# A nanobody against a DUF5615 domain, change by change

Let's begin with the surface that the nanobody covered. It lay near the N-terminus of a DUF5615 domain-containing protein from the PVC group of bacteria, where a helical stretch displayed arginines and an isoleucine, with histidines just beyond. Every structure and verdict you'll meet came from computation, not from a binding experiment.

Target sequence: MKKVLIDECLPRRLIRDLHHYHVSTVPQRGWAGKKDSELLELASAEFDVFVTLDSNLAFQQNVSLLSLGIVVMHVKSSRYESLQPLIPSLVSTIENSVPGTVSDIG

Starting nanobody: QVQLQESGGGLVQAGGSLRLSCAASRSISGDYIMNWYRQPPGMQRELVATINDKGETAYADSVKGRFTISRDRARNTVYLQMNSLKPEDTGVYYCNAFIFDDPTDPVYEYWGQGTQVTVSS

Backbone model:
């Protein structure tokens, strides 16, 4: 069972769609508001996949050195309704995620 | 509000079986996920098994084939049948629920107090 971390900008309702995985959110871990580099270091120590809306992570961080796969969702808004059409792609992408890679959906 | 109460923990020898129960204080209608977590000594809490309102289940790789999550809607109870127990299954087992009423509504999360499971070699 992959361990999945959901970024704080994403709705908690995604937990329902990802019930096949061990899902945590950034606020649940007490990591809300941490800098991207610190967050990714903490996440890499405990999780297999990090799901976010922040498309700049690959440019800001050296992701190839992490044991963490990153999934970036491209949506017009962070509301759950905007994410729903992408849920099948999200699940497939999490399942096939590879450490040190960035995958884009949407 | 929902209150969750675990029972059925105890001391068991390796190879043995236990059944944990999680009783909810009221029926939960609509979308939900019920989970069993465990916290081994000195380690972080980890997801063991999950069941949703549609009866779909999932398991941690370490327990797949040995543990079974199930529910009794009439009794508002979720069970964890644990077979072929190993010393590494030792820990505090927690019942957890997420309740999802509507995509725009808050997600409600509830935890039980936990029940100790000790597997001796």
């Amino acid at each position: 069972m992959k361990k999945v971390l959901i970024d704080e900008c994403l709705p908690r309702r995604l937990i329902r769609d990802l019930h096949h995985y061990h899902v945590s959110t950034v606020p649940q871990r007490g990591w809300a508001g941490k800098k991207d580099s610190e967050l990714l270091e903490l996440a890499s120590a405990e999780f297999d996949v990090f799901v976010t809306l922040d498309s700049n992570l690959a440019f800001q961080q050296n992701v190839s050195l992490l044991s963490l796969g990153i999934v970036v969702m491209h949506v017009k808004s962070s509301r759950y309704e905007s994410l729903q059409p992408l849920i099948p792609s999200l699940v497939s992408t999490i399942e096939n995620s590879v450490p040190g890679t960035v995958s884009d959906i949407g | 509000q929902v209150q969750l109460q675990e029972s059925g923990g105890g001391l068991v020898q390796a190879g043995g079986s236990l059944r944990l129960s999680c009783a909810a204080s009221r029926s939960i209608s609509g979308d939900y996920i019920m989970n069993w977590y465990r916290q081994p000594p000195g380690m972080q809490r980890e997801l063991v098994a999950t069941i949703n309102d549609k009866g779909e289940t999932a398991y941690a790789d370490s327990v797949k084939g040995r543990f079974t999550i199930s529910r009794d809607r009439a009794r508002n109870t979720v069970y964890l049948q644990m077979n072929s127990l190993k010393p590494e299954d030792t820990g505090v087992y927690y019942c957890n629920a997420f309740i999802f009423d509507d995509p725009t509504d808050p997600v409600y999360e509830y935890w039980g107090q936990g029940t100790q499971v000790t597997v001796s070699s």

I'll number residues sequentially along each chain, without an antibody numbering scheme. At the outset, the nanobody's Asp31, Asp53 and Glu109 formed salt bridges with the target's arginines, while its Ile33, Phe98 and Phe100 packed around the target's Ile15 and Arg16. Its CDR2 and framework covered the target's histidines and Met1. Each step was compared with the best design up to that point, which I'll call the parent.

## 1. Pro106Glu

We can annotate Pro106Glu, in CDR3, as affinity-enhancing in the prediction. Neither residue made steady contact with the target, but the neighbors shifted. The nanobody's Asp102 gained salt bridges to the target's Arg13 and Arg16, and its Asp105 gained one to Arg13. The target's Arg16 also lost packing from the nanobody's Ile33 and an unfavorable closeness to its Lys54. Removing the rigid proline may have let the loop present its acids better. This variant became the parent.

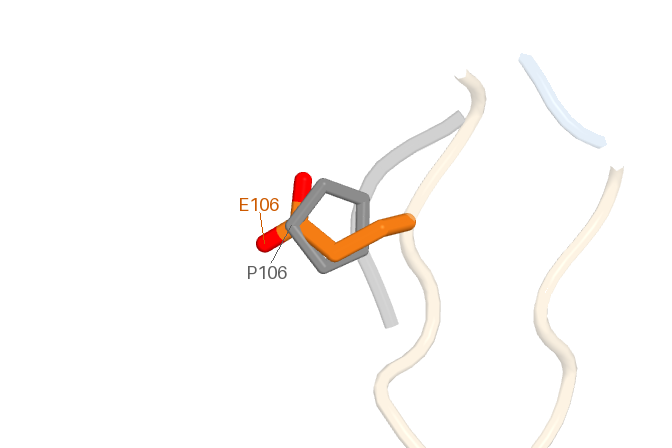
Pro106Glu, with no target residue near enough to draw; close-ups show the old side chain in gray, the new in orange and target residues in blue. Only one of the repeated predictions is pictured each time, with dashes for its possible hydrogen bonds; the text goes by what most predictions agree on, which may be fewer bonds.

## 2. Asp31Gln

The Asp31Gln variant looked like a far worse binder than the parent in the model. In CDR1, Asp31 had packed against the target's Arg16 and formed a salt bridge with it. With glutamine, no reliable pose emerged. A neutral amide cannot balance arginine's charge, which probably mattered here, and the aspartate stayed.

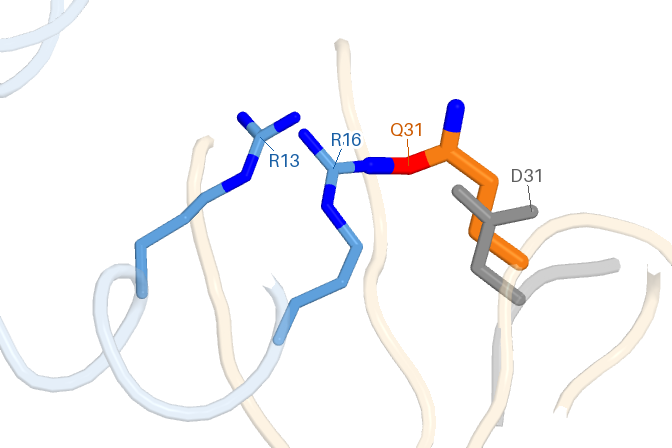
Asp31Gln with the target's Arg13 and Arg16.

## 3. Ala58Pro

The modeling suggested that Ala58Pro greatly loosened binding. Ala58, in CDR2, had rested against the target's His20, and the variant could not be placed with confidence. Proline restricts the backbone, and this particular parent may not have accommodated that. The change was set aside.

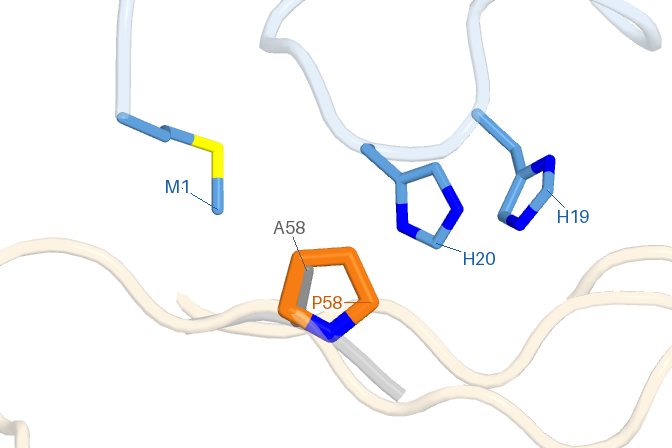
Ala58Pro laid onto the parent's pose, with the target's Met1, His19 and His20.

## 4. Asp102Asn

For predicted binding, Asp102Asn was detrimental. This CDR3 aspartate had packed on the target's Arg13 and formed salt bridges with both Arg13 and Arg16. Asparagine managed only a hydrogen bond to Arg13, although the nanobody's Ile33 regained its packing on Arg16. The two side chains are nearly the same shape, so the lost charge was the likely cause. The parent stood.

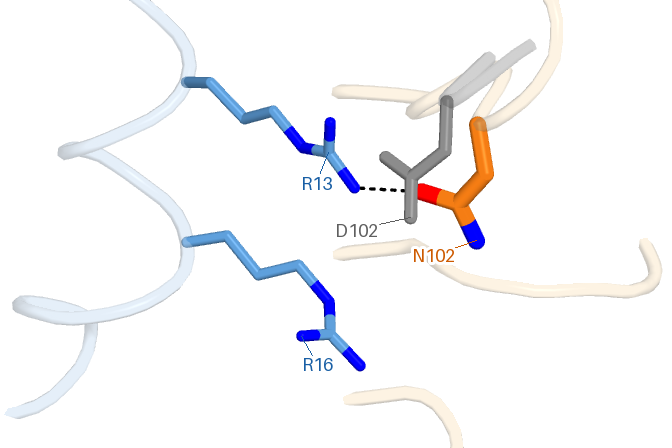
Asp102Asn with the target's Arg13 and Arg16.

## 5. Phe100Lys

The computed annotation for Phe100Lys was strongly affinity-reducing. Phe100, in CDR3, had lain against the target's Ile15 and Arg16, and the lysine variant found no convincing pose. An aromatic ring offers a broad, flat surface to such side chains. Lysine presumably gave up that packing while bringing positive charge to an already positive patch, and it was dropped.

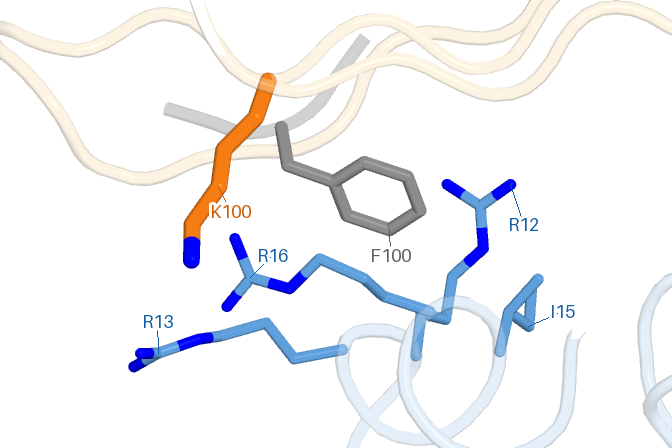
Phe100Lys laid onto the parent's pose, with the target's Arg12, Arg13, Ile15 and Arg16.

## 6. Glu56Ser

The Glu56Ser variant came out of the prediction looking like a better binder than the parent. In CDR2, Glu56 had hydrogen-bonded to the target's His19. Serine kept that partner and added a hydrogen bond to His20. A hydroxyl can both donate and accept, as histidine can, and a short side chain probably fitted the pair more neatly. This became the parent, carrying Glu106 and Ser56.

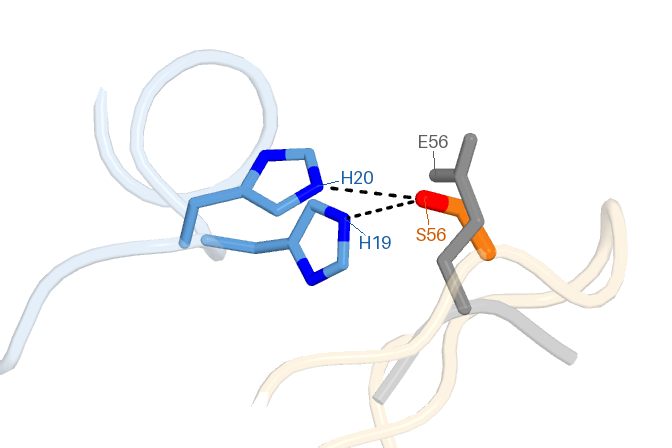
Glu56Ser with the target's His19 and His20.

## 7. Ala58Pro

The model indicated that Ala58Pro, now made on the Ser56 parent, loosened binding sharply. Alanine had again been packing on the target's His20, and again the proline variant had no dependable pose. Serine two positions away was evidently not enough to accommodate it, so the parent remained.

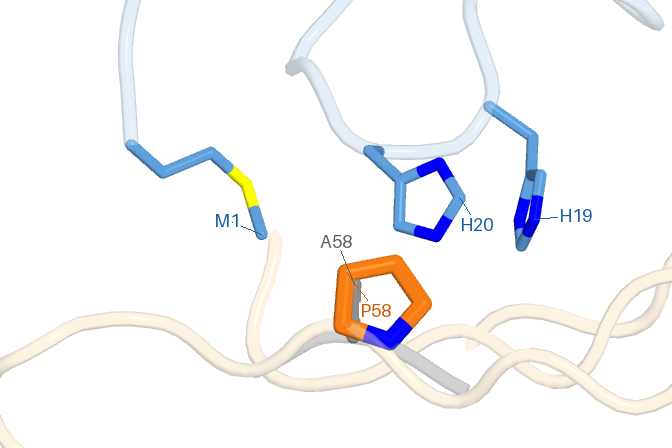
Ala58Pro laid onto the Ser56 parent's pose, with the target's Met1, His19 and His20.

## 8. Phe100Leu

For binding as computed, Phe100Leu was highly detrimental. In this parent the CDR3 ring had covered the target's Arg13, Ile15 and Arg16, and with leucine the complex could not be confidently modeled. Unlike lysine, leucine is hydrophobic and uncharged, so charge alone could not explain both results. The ring's size and flatness seemed to count, and phenylalanine was retained.

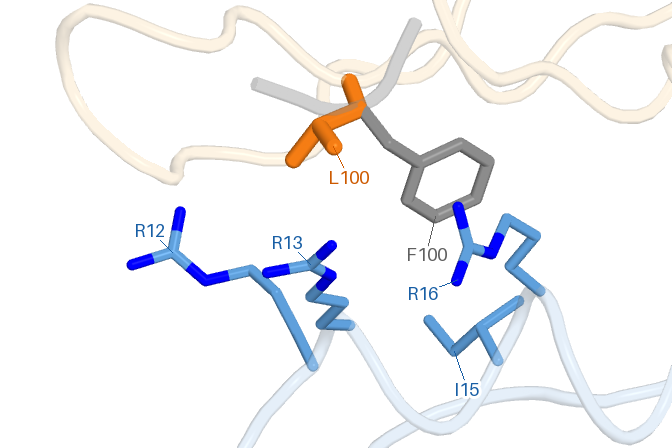
Phe100Leu with the target's Arg12, Arg13, Ile15 and Arg16.

## 9. Ser56Tyr

We can mark Ser56Tyr as strongly affinity-reducing in the model. The CDR2 serine had hydrogen-bonded to the target's His19 and His20, whereas tyrosine yielded no trustworthy pose. Tyrosine has a hydroxyl too, but holds it at the far end of a bulky ring, probably in the wrong place for these histidines. Serine stayed.

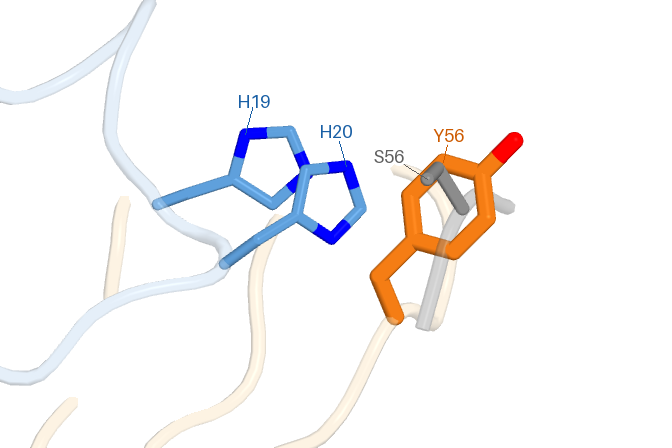
Ser56Tyr with the target's His19 and His20.

## 10. Glu109Asn

The Glu109Asn variant was predicted to be a much worse binder than the parent, and was discarded. In CDR3, Glu109 had only grazed the target's Arg12 and Gln28, yet replacing it left no reliable pose. Those light contacts did not explain so large an effect. Glu109 had formed a salt bridge with Arg12 in the starting design, so its charge may still have been useful.

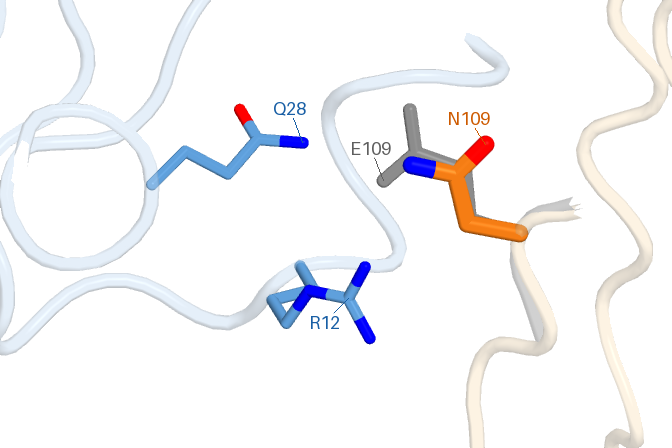
Glu109Asn laid onto the parent's pose, with the target's Arg12 and Gln28.

## 11. Ser56Lys

The modeled complex suggested that Ser56Lys loosened binding. Serine's hydrogen bonds to the target's His19 and His20 disappeared, and lysine merely brushed His19. Its long, positively charged side chain was apparently a poor partner for the histidines, and the parent was kept.

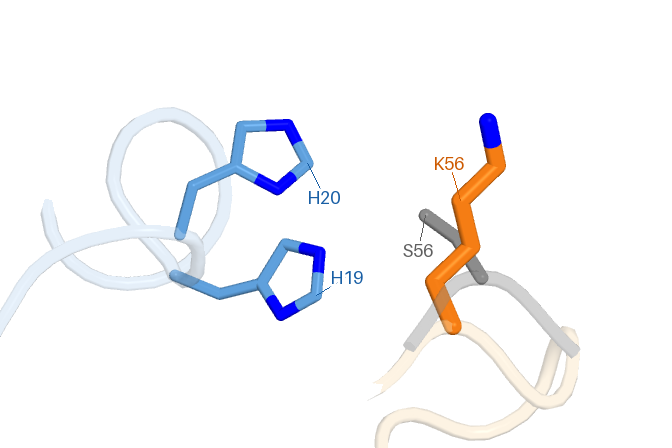
Ser56Lys with the target's His19 and His20.

## 12. Ile33Leu/Ala58Pro

For predicted binding, Ile33Leu/Ala58Pro was beneficial. In CDR1, leucine packed on the target's Ile15 and His19, just as isoleucine had. In CDR2, proline touched both His19 and His20, where alanine had reached only His20. The nanobody's Ser56 gained packing on His19, while its Thr50 and Asn52 lost theirs.

Remember that proline alone had fared very badly on this same parent. Leucine's different branching may have allowed the rearrangement around the target's His19, but it was never tried alone, so the credit belonged to the pair. Both changes passed into the new parent.

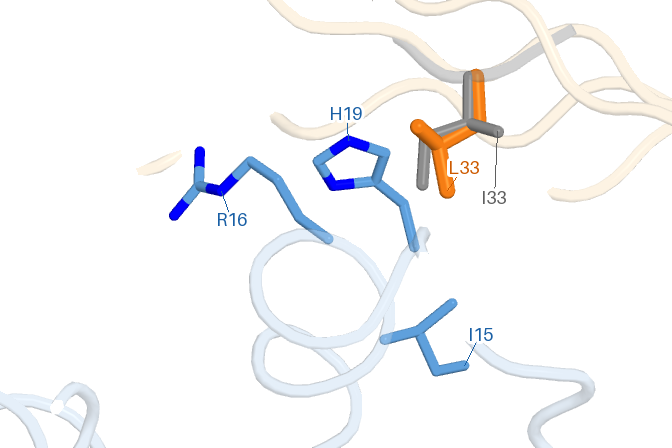
The Ile33Leu change with the target's Ile15, Arg16 and His19.

## 13. Ser56Asn

The predicted annotation for Ser56Asn was strongly affinity-reducing. Serine had by now been both packing on the target's His19 and hydrogen-bonding to it, and asparagine made only glancing contact. Even a modestly larger polar group did not substitute, which suggested that precise geometry mattered more than polarity. Serine was retained.

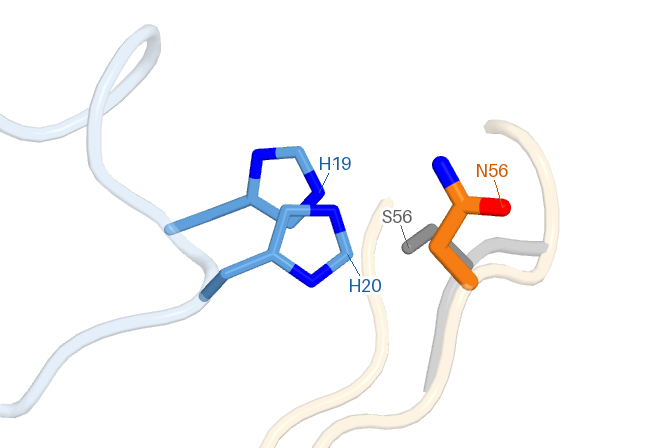
Ser56Asn with the target's His19 and His20.

## 14. Pro58Ile

In the model, the Pro58Ile variant looked like a far poorer binder than the parent. Proline had nestled against the target's His19 and His20, and isoleucine gave no convincing pose. Its branched side chain may have been too bulky for a spot that had accepted alanine and, together with the nanobody's Leu33, proline. The parent stood.

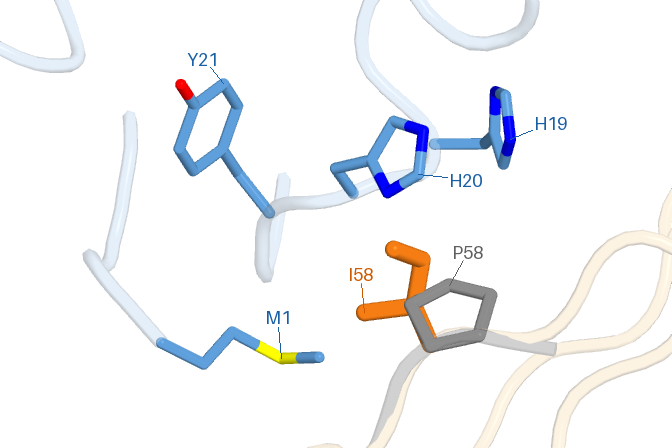
Pro58Ile laid onto the parent's pose, with the target's Met1, His19, His20 and Tyr21.

## 15. Asp102Glu

The modeled complex suggested that Asp102Glu loosened binding greatly. The CDR3 aspartate had bridged the target's Arg13 and Arg16, but glutamate scarcely reached Arg13. A new backbone hydrogen bond between the nanobody's Asp101 and that arginine did not compensate. Asparagine had kept the length and glutamate the charge, so this position appeared to need both. Aspartate stayed.

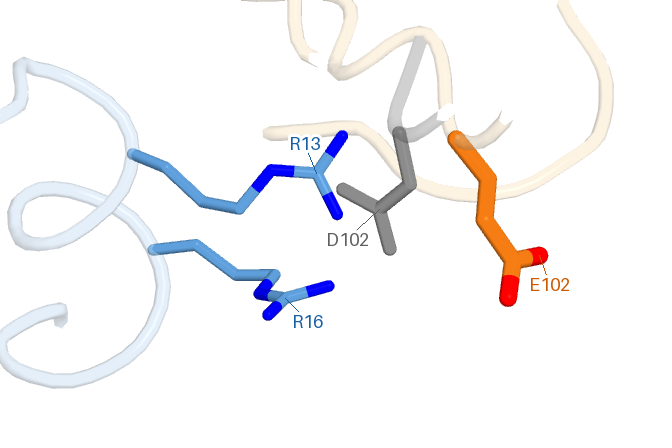
Asp102Glu with the target's Arg13 and Arg16.

## 16. Asp105Glu

For modeled binding, Asp105Glu was detrimental. Asp105, also in CDR3, had formed a salt bridge with the target's Arg13. Glutamate lost it and lay near the target's Glu81, although the nanobody's Asp101 again gained a backbone hydrogen bond to Arg13. The extra methylene seemed to have traded attraction for repulsion, and the change was not kept.

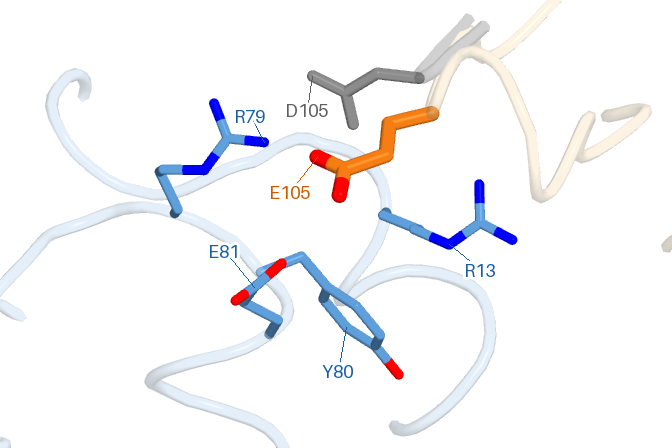
Asp105Glu with the target's Arg13, Arg79, Tyr80 and Glu81.

## What the predictions favored

The best design was the one from step 12, carrying Ile33Leu/Glu56Ser/Ala58Pro/Pro106Glu. It had a confidently modeled interface and was predicted to bind far better than the start.

Final nanobody: QVQLQESGGGLVQAGGSLRLSCAASRSISGDYLMNWYRQPPGMQRELVATINDKGSTPYADSVKGRFTISRDRARNTVYLQMNSLKPEDTGVYYCNAFIFDDPTDEVYEYWGQGTQVTVSS

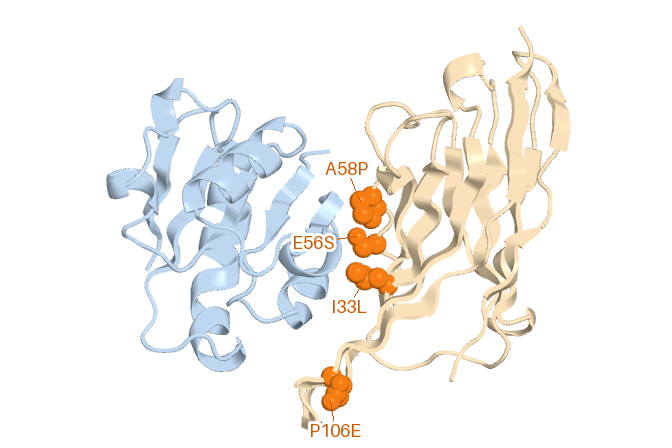
The whole final complex, with the target in pale blue, the nanobody in pale orange and the side chains that differ from the start as orange spheres.

So what did this target want? Against its arginines, the predictions favored well-placed acids: the nanobody's Asp31 for Arg16, Asp102 for Arg13 and Arg16, Asp105 for Arg13, and Glu109 for Arg12. Glutamate in place of proline at nanobody position 106 seemed to help indirectly.

Around the target's Ile15, they favored hydrophobic packing from the nanobody's Leu33, Phe98 and especially the ring of Phe100. At the target's His19 and His20, they favored compact partners: the nanobody's Ser56, and Pro58 when accompanied by Leu33. The nanobody's Gln44, Leu47, Asp61 and Val107 also made contacts, as did Phe98, but none of these was varied.

The things to avoid, by these predictions, were neutral amides at nanobody positions 31, 102 and 109, longer acids at 102 and 105, loss of the ring at 100, larger side chains at 56, and isoleucine or an unaccompanied proline at 58.